Student: The target is a DUF2187 domain-containing protein, with the sequence MKIGKIEIKEGDKIRFMIGIRIFIGTIKQITEYNDVIVEDLLGNIIAFKPRNAKFIQLLTEEEWNRILERYNQNKK

The starting antibody Fv, numbered sequentially along each chain, is VH: EVQLLESGGRLVQPGGSLTLSCAASGFTFSNYNMSWLRQAPGKGLEWVSGITTDSKFIYYAASVKGRFTISRDNSKNTLYLQMNSLTADDTAVYYCAKFRQPGSVVDTLDYWGQGTLVTVSS VL: DIQMTQSPSTLSASVGDRVNITCRASQSISDDLAWYQQKPGKAPKFLMYKASTLHTGVPSRFSGSGSGTEFTLTISSLQPDDFATYYCQHYYLFPGTFGQGTKVEIK

Predicted complex (target, then binder):
Amino acid sequence: MKIGKIEIKEGDKIRFMIGIRIFIGTIKQITEYNDVIVEDLLGNIIAFKPRNAKFIQLLTEEEWNRILERYNQNKK
Amino acid sequence: EVQLLESGGRLVQPGGSLTLSCAASGFTFSNYNMSWLRQAPGKGLEWVSGITTDSKFIYYAASVKGRFTISRDNSKNTLYLQMNSLTADDTAVYYCAKFRQPGSVVDTLDYWGQGTLVTVSS
Amino acid sequence: DIQMTQSPSTLSASVGDRVNITCRASQSISDDLAWYQQKPGKAPKFLMYKASTLHTGVPSRFSGSGSGTEFTLTISSLQPDDFATYYCQHYYLFPGTFGQGTKVEIK
């Protein structure tokens, strides 16, 4: 699926905003109706239509690993 | 006409298990994402679980994750909910519901079954 | 999560009355709002989507309005068949949450 300059697929790590909430997770599926299904670090499931999201960003492996490190540090 | 018919609800003891079924007719079942919702007596509507057309993706509400398993058999036009480790908090009418548009999940639920009552009591 | 808050919780009305039910979202949901009707012992019945588009077979006395954060379901002239609980639901993202319901009962 293409969104402006970026192309997204299953397995991609993404950050996006819906309203004032920021979501970070892994794309699990893009449905036949182009709904994007994402699982966050807590296992919560969010699905969204790309047109309702702002600031959609593909995360590099390094960016993802930094997020995981902050998450694991805060679990203490 | 679109019809959804739940079955399998009954009285069970705490810690027990139960399987619900939902028979679908009047539409191409394999084209639609499906869901289970529930309503405790005198309370509002709550998501339980959802499943995509090809079963590749499954949603569970936090309160049931790890205890409930949703599945579908597209050749039999049937949706299932396996419920394990039941508690009194699971007492509700359980509804099978269809997402409105083919392949959609960010959408409304345009047809609901009549519901099946699950009671968890010692 | 996007919270959906309905008001009033309970509404007493007579046949023929004009009834308004309000649904408020904790953030903008555009017009991605649905309304459902539920009678005791029955499943929810889908009334409308996109805030104002009636589902097939819904009587024209039902109408909806609003966008963003505030939405209204209106019954122009209440009929005996309309005494029920009404739920709003957003579908701006999944999972779409439900309002707590508004019970319309006979005065």

Tutor: Every structure and outcome here is a computed prediction, with no binding measurements behind it.

Student: Using H: and L: for the antibody's heavy and light chains, and no prefix for the target, what does tyrosine in place of L:Asp32 do?

Tutor: The aspartate only grazes Asn52, yet predicted binding is much weaker. The mutant has no reliable pose, so contacts cannot say why. The starting design remains the parent, the best so far, on which each mutant is built.

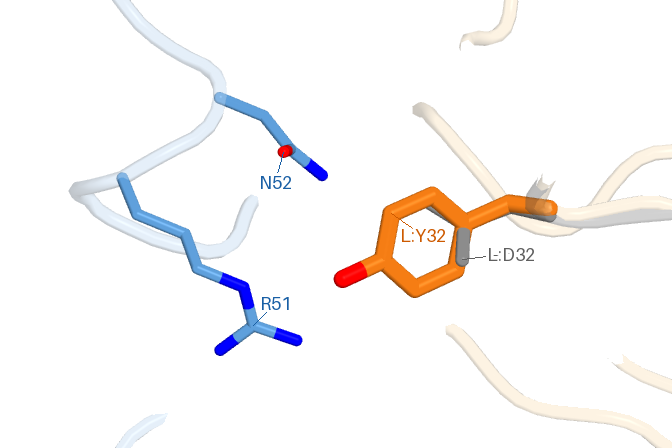
Tyrosine (orange) in place of L:Asp32 (gray), overlaid on the parent's pose, with target residues Arg51 and Asn52 in blue. Only one of the repeated predictions is pictured each time, with dashes for its possible hydrogen bonds; a bond that most other predictions lack is treated as absent in the text.

Student: And methionine in place of H:Phe57?

Tutor: That CDR-H2 ring rests against Lys28, Gln29, Ile37 and Ile45. Predicted binding is stronger, and this mutant becomes the parent. Methionine touches the same residues, so its flexible chain may simply fit them better.

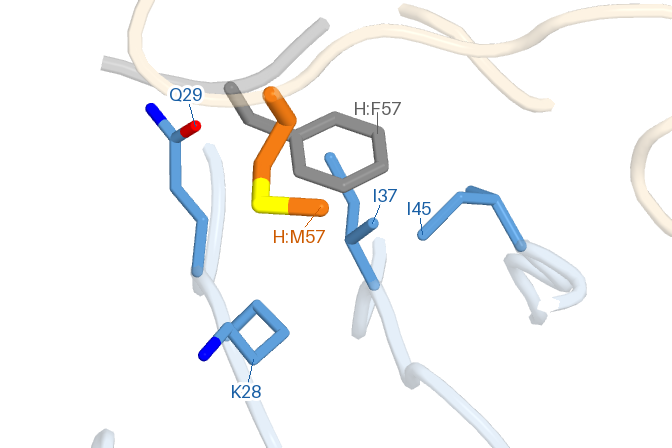
Methionine in place of H:Phe57, with Lys28, Gln29, Ile37 and Ile45.

Student: What about leucine in place of H:Val106, tyrosine in place of L:Gln27 and isoleucine in place of L:Leu93?

Tutor: The CDR-H3 valine contacts Asp35, Ala47, Phe48 and Lys49, with a backbone hydrogen bond to Asp35. The glutamine skims Ile18, Gly19 and Ile20, and L:Leu93 skims Ile18, Phe23, Ile46 and Ala47. Predicted binding hardly changes, so the parent stays. Both light-chain positions pack more closely, but CDR-H3 loses backbone bonds to Asp35 and Thr31 while gaining one to Tyr33. Gains and losses may cancel.

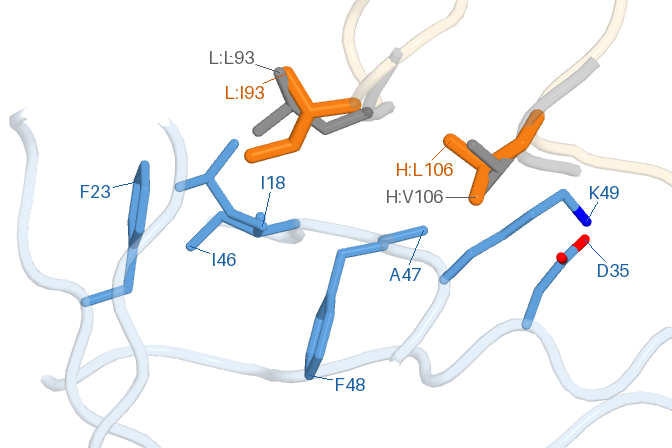
Leucine in place of H:Val106 and isoleucine in place of L:Leu93, with Ile18, Phe23, Asp35 and Ile46 through Lys49.

Student: Glutamate in place of H:Pro102, with threonine in place of H:Val106?

Tutor: The proline lies against Tyr33, and the valine sits by Asp35 and Lys49. The pair weakens predicted binding. Threonine adds hydrogen bonds to Asp35 and Lys49, but glutamate scarcely reaches Tyr33. Perhaps the new bonds cannot repay the loss of proline's packing and rigidity.

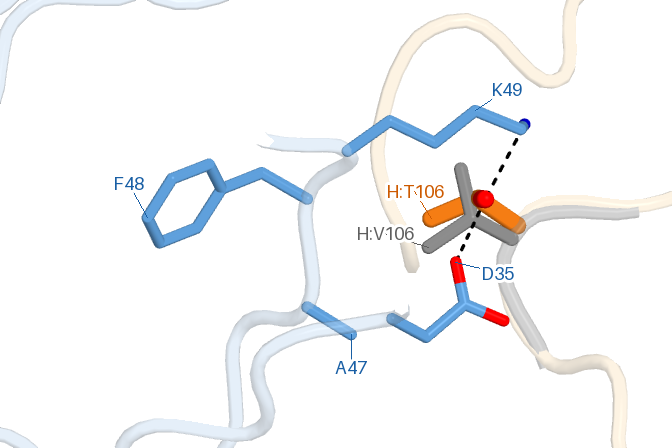
Threonine in place of H:Val106, with Asp35, Ala47, Phe48 and Lys49.

Student: Suppose we have leucine in place of H:Thr52, serine in place of L:Tyr92 and isoleucine in place of L:Phe94.

Tutor: The threonine brushes Gln29 and Ile37. In CDR-L3, the tyrosine covers Ile18 and Asn52 and hydrogen-bonds to the latter, while the phenylalanine leans on Ala47 and pairs backbones with it. Binding is predicted to be weaker. Leucine gains packing against Ile37 and isoleucine holds Ala47, but serine keeps only a backbone bond to Asn52. Lost aromatic packing is plausible, though no replacement is isolated.

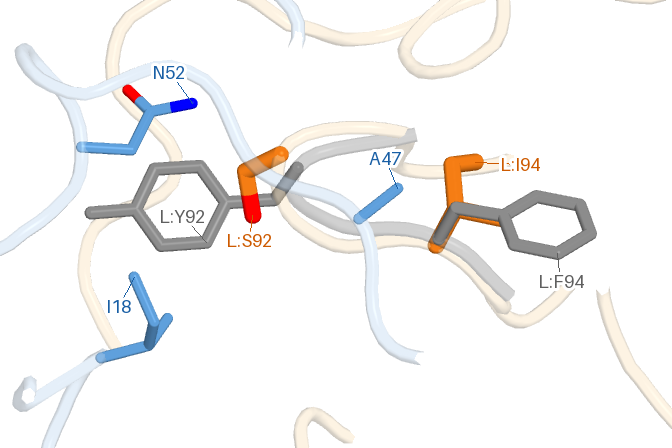
Serine in place of L:Tyr92 and isoleucine in place of L:Phe94, with Ile18, Ala47 and Asn52.

Student: How about threonine in place of both H:Asp54 and H:Gly103, plus leucine in place of L:Phe94?

Tutor: The aspartate just reaches Gln29, the glycine's backbone bonds to Thr31, and the phenylalanine holds Ala47. This mutant has far weaker predicted binding. Leucine preserves the Ala47 contacts, but H:Thr54 finds no steady partner and the Thr31 bond disappears. CDR-H3 may need its glycine, although any of these replacements could contribute.

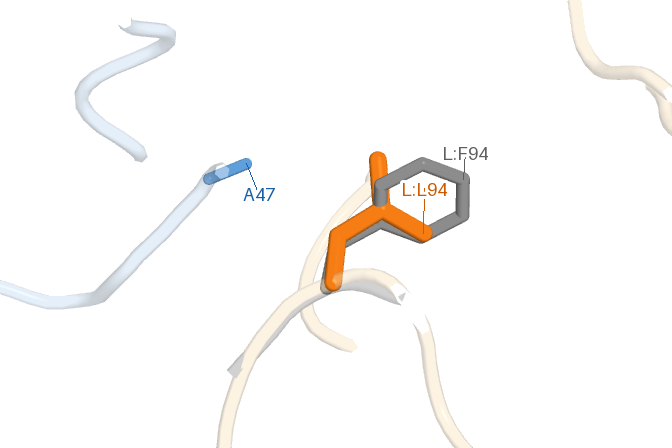
Leucine in place of L:Phe94, with Ala47.

Student: What comes of tryptophan in place of H:Ser104 and leucine in place of L:Gln27?

Tutor: The serine sits against Tyr33, and the glutamine lightly touches Ile18 through Ile20. Predicted binding is about level, and neither replacement is kept. Tryptophan reaches Tyr33 and Lys49, and leucine meets Gly19, but H:Gln101 leaves Tyr33 and the Thr31 bond goes, which may offset the added packing.

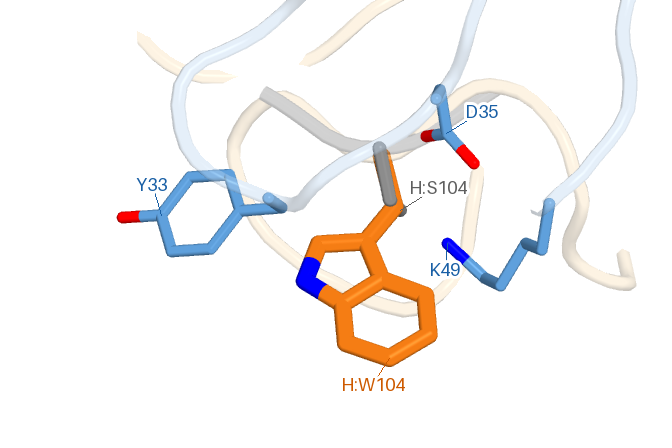
Tryptophan in place of H:Ser104, with Tyr33, Asp35 and Lys49.

Student: And threonine in place of H:Ile58?

Tutor: The isoleucine makes only glancing contact with Ile45. Predicted binding comes out weaker. Threonine touches Ile45 just as lightly, and some packing is even gained elsewhere, so the contacts do not explain this result.

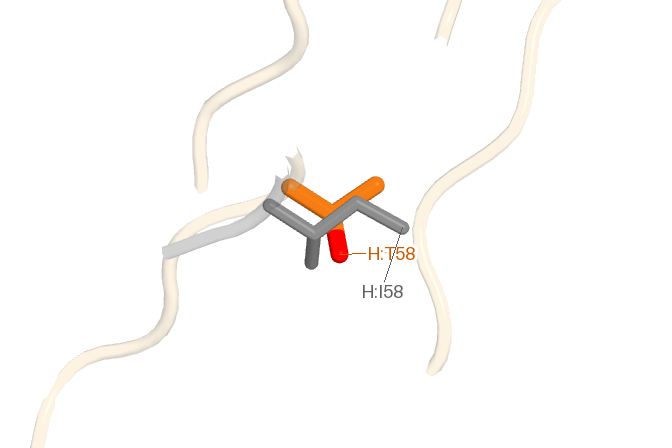
Threonine in place of H:Ile58, with no target residue near enough to draw.

Student: What does leucine in place of H:Gly103 do?

Tutor: The glycine offers its backbone bond to Thr31. With leucine, predicted binding is much weaker. That bond survives and the side chain adds contact with Glu32, so the cost may lie in accommodating bulk or losing glycine's backbone freedom.

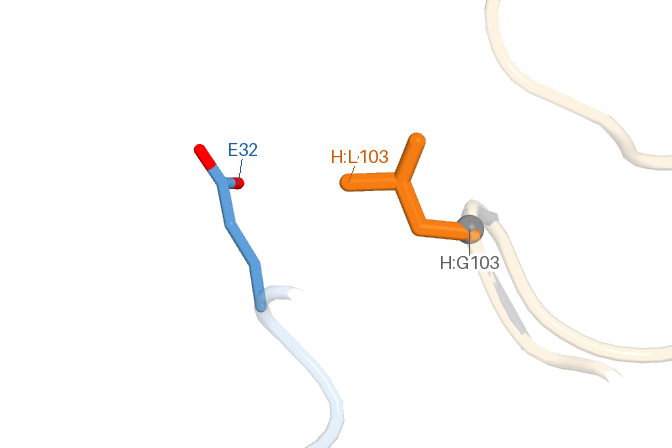
Leucine in place of H:Gly103, with Glu32.

Student: Aspartate in place of L:Leu93?

Tutor: The leucine sits loosely by Ile18, Phe23, Ile46 and Ala47. The prediction is for far weaker binding. Aspartate forms a salt bridge with Arg21, while L:Asp1 loses its own bridge to that arginine. The mutant seems merely to trade bridges while putting a charge beside a hydrophobic patch.

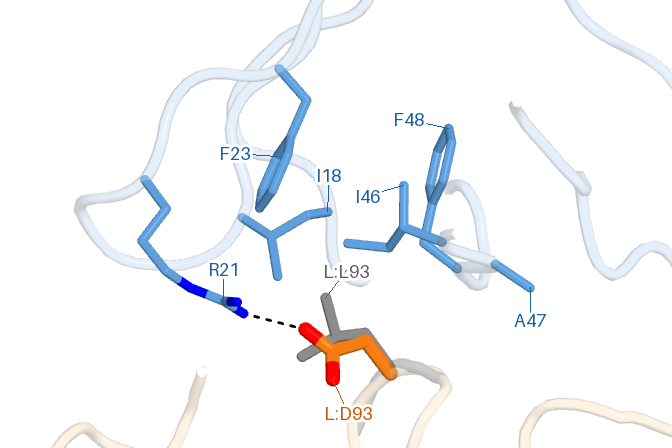
Aspartate in place of L:Leu93, with Ile18, Arg21, Phe23 and Ile46 through Phe48.

Student: What about phenylalanine back in place of H:Met57, with methionine in place of L:Phe94?

Tutor: H:Met57 spans Lys28, Gln29, Ile37 and Ile45, and L:Phe94 rests on Ala47. Predicted binding weakens sharply. The new methionine keeps Ala47 and adds Ile45, but the restored ring no longer packs against Ile37 or Ile45. Undoing the earlier gain probably explains part of the drop.

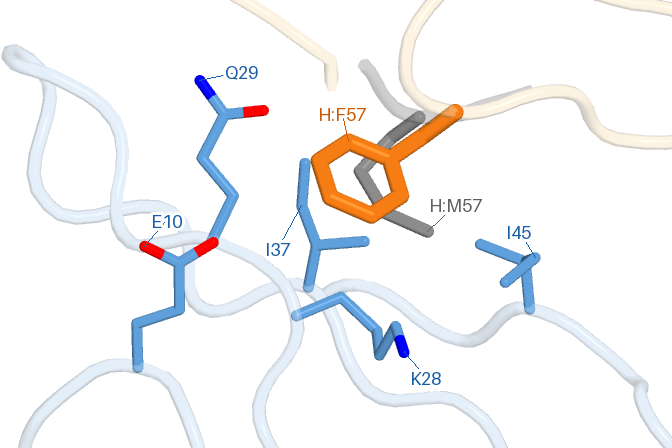
Phenylalanine in place of H:Met57, with Glu10, Lys28, Gln29, Ile37 and Ile45.

Student: And tyrosine in place of H:Met57, with threonine in place of H:Ile58?

Tutor: The methionine covers that same patch, and its neighbour grazes Ile45. Here predicted binding is much weaker. Tyrosine bonds to the Lys28 backbone but misses both target isoleucines, while threonine still grazes Ile45. The threonine is unfavourable alone, and a poorly fitting ring may add to the cost.

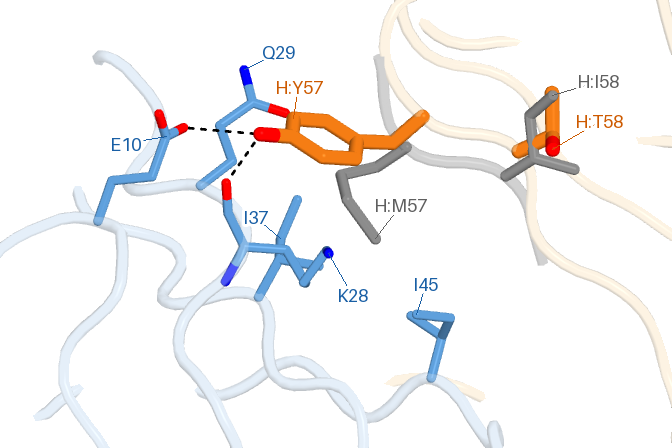
Tyrosine in place of H:Met57 and threonine in place of H:Ile58, with Glu10, Lys28, Gln29, Ile37 and Ile45.

Student: How does glutamate in place of H:Gly103 fare?

Tutor: Against the parent, whose glycine bonds to Thr31, predicted binding is weaker. Glutamate loses that bond and only brushes Thr31, Glu32 and Asp35. The nearby acids may repel it, but uncharged leucine also does badly, suggesting that having a side chain is itself the difficulty.

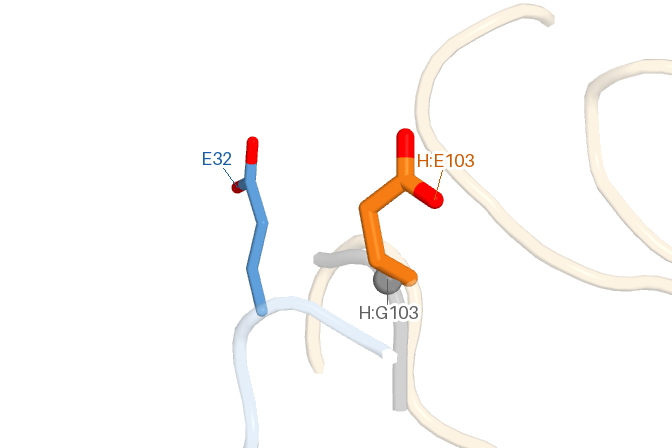
Glutamate in place of H:Gly103, with Glu32.

Student: Consider asparagine in place of L:Asp32, histidine in place of L:Tyr92 and glutamate in place of L:Phe94.

Tutor: The aspartate skims Asn52, the tyrosine holds Ile18 and Asn52, and the phenylalanine holds Ala47. Far weaker binding is predicted. No dependable pose emerges, so blaming the more polar CDR-L3 side chains is only a guess.

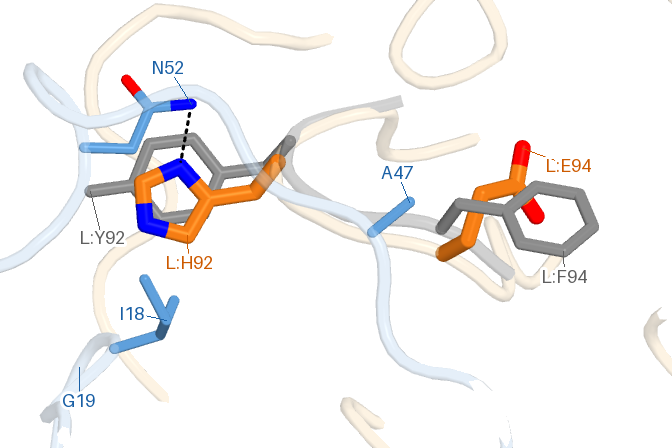
Histidine in place of L:Tyr92 and glutamate in place of L:Phe94, with Ile18, Gly19, Ala47 and Asn52.

Student: What about tyrosine in place of L:Gln27 and isoleucine in place of L:Leu93, leaving H:Val106 alone?

Tutor: Both old residues make only light contact, around Ile18 and its neighbours. Predicted binding is stronger, and both replacements enter the parent. Tyrosine settles against Ile18 and Gly19, and isoleucine against Ile18, Phe23 and Ile46. Better coverage of this nonpolar surface probably outweighs losing the Thr31 bond. In the earlier mutant with this pair, leucine in place of H:Val106 apparently cancels the benefit.

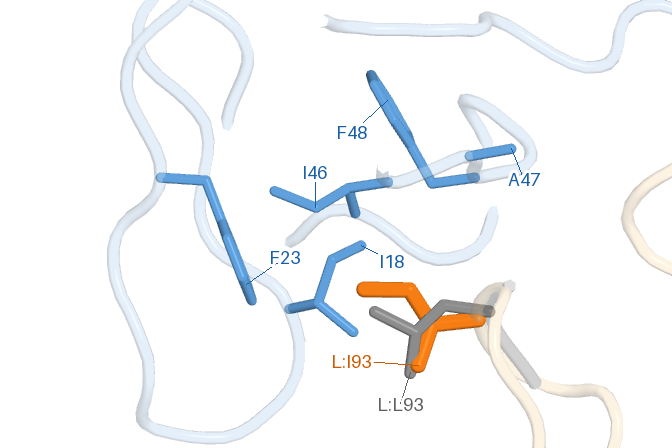
Isoleucine in place of L:Leu93, with Ile18, Phe23 and Ile46 through Phe48.

Student: And serine in place of H:Thr52, phenylalanine in place of H:Val105 and leucine in place of H:Val106?

Tutor: The threonine brushes Gln29 and Ile37. Both valines bond to Asp35 through their backbones, with H:Val105 against Ile37 and Ala47, and H:Val106 against Asp35 and Ala47 through Lys49. The combination strengthens predicted binding and becomes the parent. Serine has no lasting contact, phenylalanine reaches Ile45, and leucine keeps valine's packing partners. The Asp35 bonds vanish, but H:Ile58 now pairs backbones with Ile45, H:Tyr59 moves onto Asn44, and the H:Tyr60 backbone bonds to Asn44. This rearrangement may explain the gain, though no single replacement can be credited.

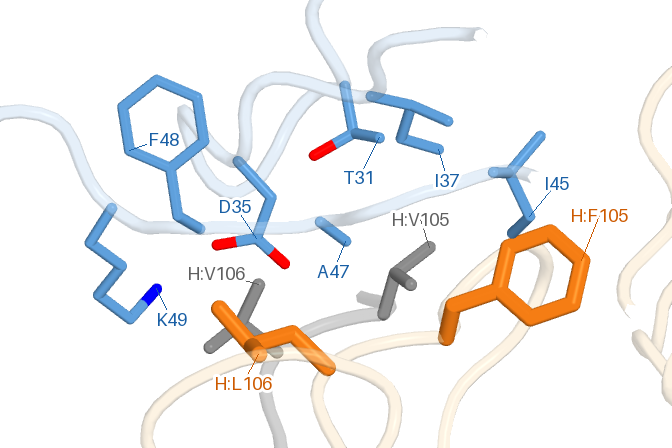
Phenylalanine in place of H:Val105 and leucine in place of H:Val106, with Asp35, Ile37, Ile45 and Ala47 through Lys49.

Student: What happens with glycine in place of H:Phe105 and histidine in place of L:Phe94?

Tutor: Both rings press on Ile45, and L:Phe94 also holds Ala47. Predicted binding becomes much weaker, so the parent stands. Histidine keeps only the Ala47 contacts, glycine just grazes Asp35, and the backbone bonds from H:Ile58 and H:Tyr60 are lost. The rings may together steady that arrangement.

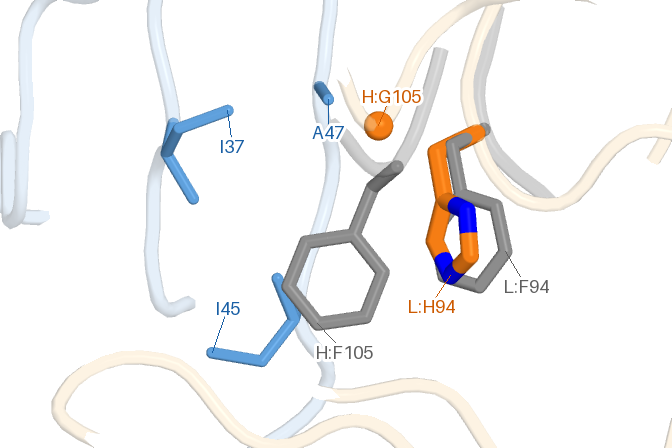
Glycine in place of H:Phe105 and histidine in place of L:Phe94, with Ile37, Ile45 and Ala47.

Student: Which design is best overall?

Tutor: The one carrying H:Ser52, H:Met57, H:Phe105, H:Leu106, L:Tyr27 and L:Ile93. Its interface is confidently modelled, and its predicted binding is far stronger than the starting design's. Its sequence is VH: EVQLLESGGRLVQPGGSLTLSCAASGFTFSNYNMSWLRQAPGKGLEWVSGISTDSKMIYYAASVKGRFTISRDNSKNTLYLQMNSLTADDTAVYYCAKFRQPGSFLDTLDYWGQGTLVTVSS VL: DIQMTQSPSTLSASVGDRVNITCRASYSISDDLAWYQQKPGKAPKFLMYKASTLHTGVPSRFSGSGSGTEFTLTISSLQPDDFATYYCQHYYIFPGTFGQGTKVEIK

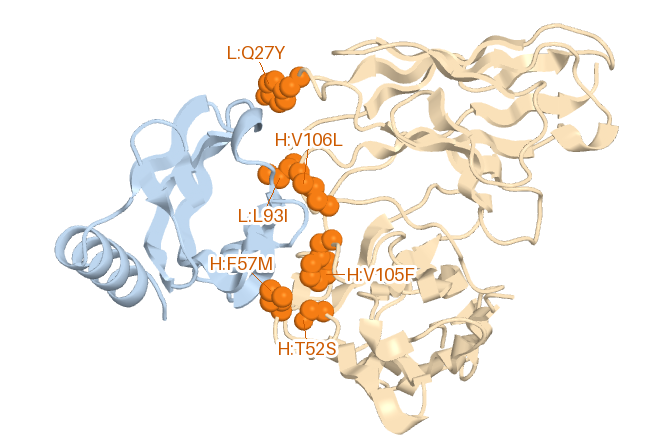
The final complex, with the target pale blue, the antibody pale orange and side chains that differ from the start as orange spheres.

Student: So what does this target want from a binder?

Tutor: The predictions favour hydrophobic packing around the target's strand from Gly43 to Phe48, with backbone pairing from H:Ile58 to Ile45 and from L:Phe94 to Ala47. On the heavy chain, they prefer flexible methionine at H:57 and glycine at H:103. Phenylalanine at H:105 and leucine at H:106 are supported only together, alongside H:Ser52. On the light chain, they favour tyrosine at L:27 combined with branched, nonpolar isoleucine at L:93 around Ile18. They also favour keeping L:Tyr92 and L:Phe94, although neither is ever changed alone.

They argue against a side chain at H:103, aromatic rings at H:57, threonine at H:58, tyrosine at L:32 and a negative charge at L:93. Nor do they reward an extra hydrogen bond or salt bridge that comes at the expense of nonpolar fit.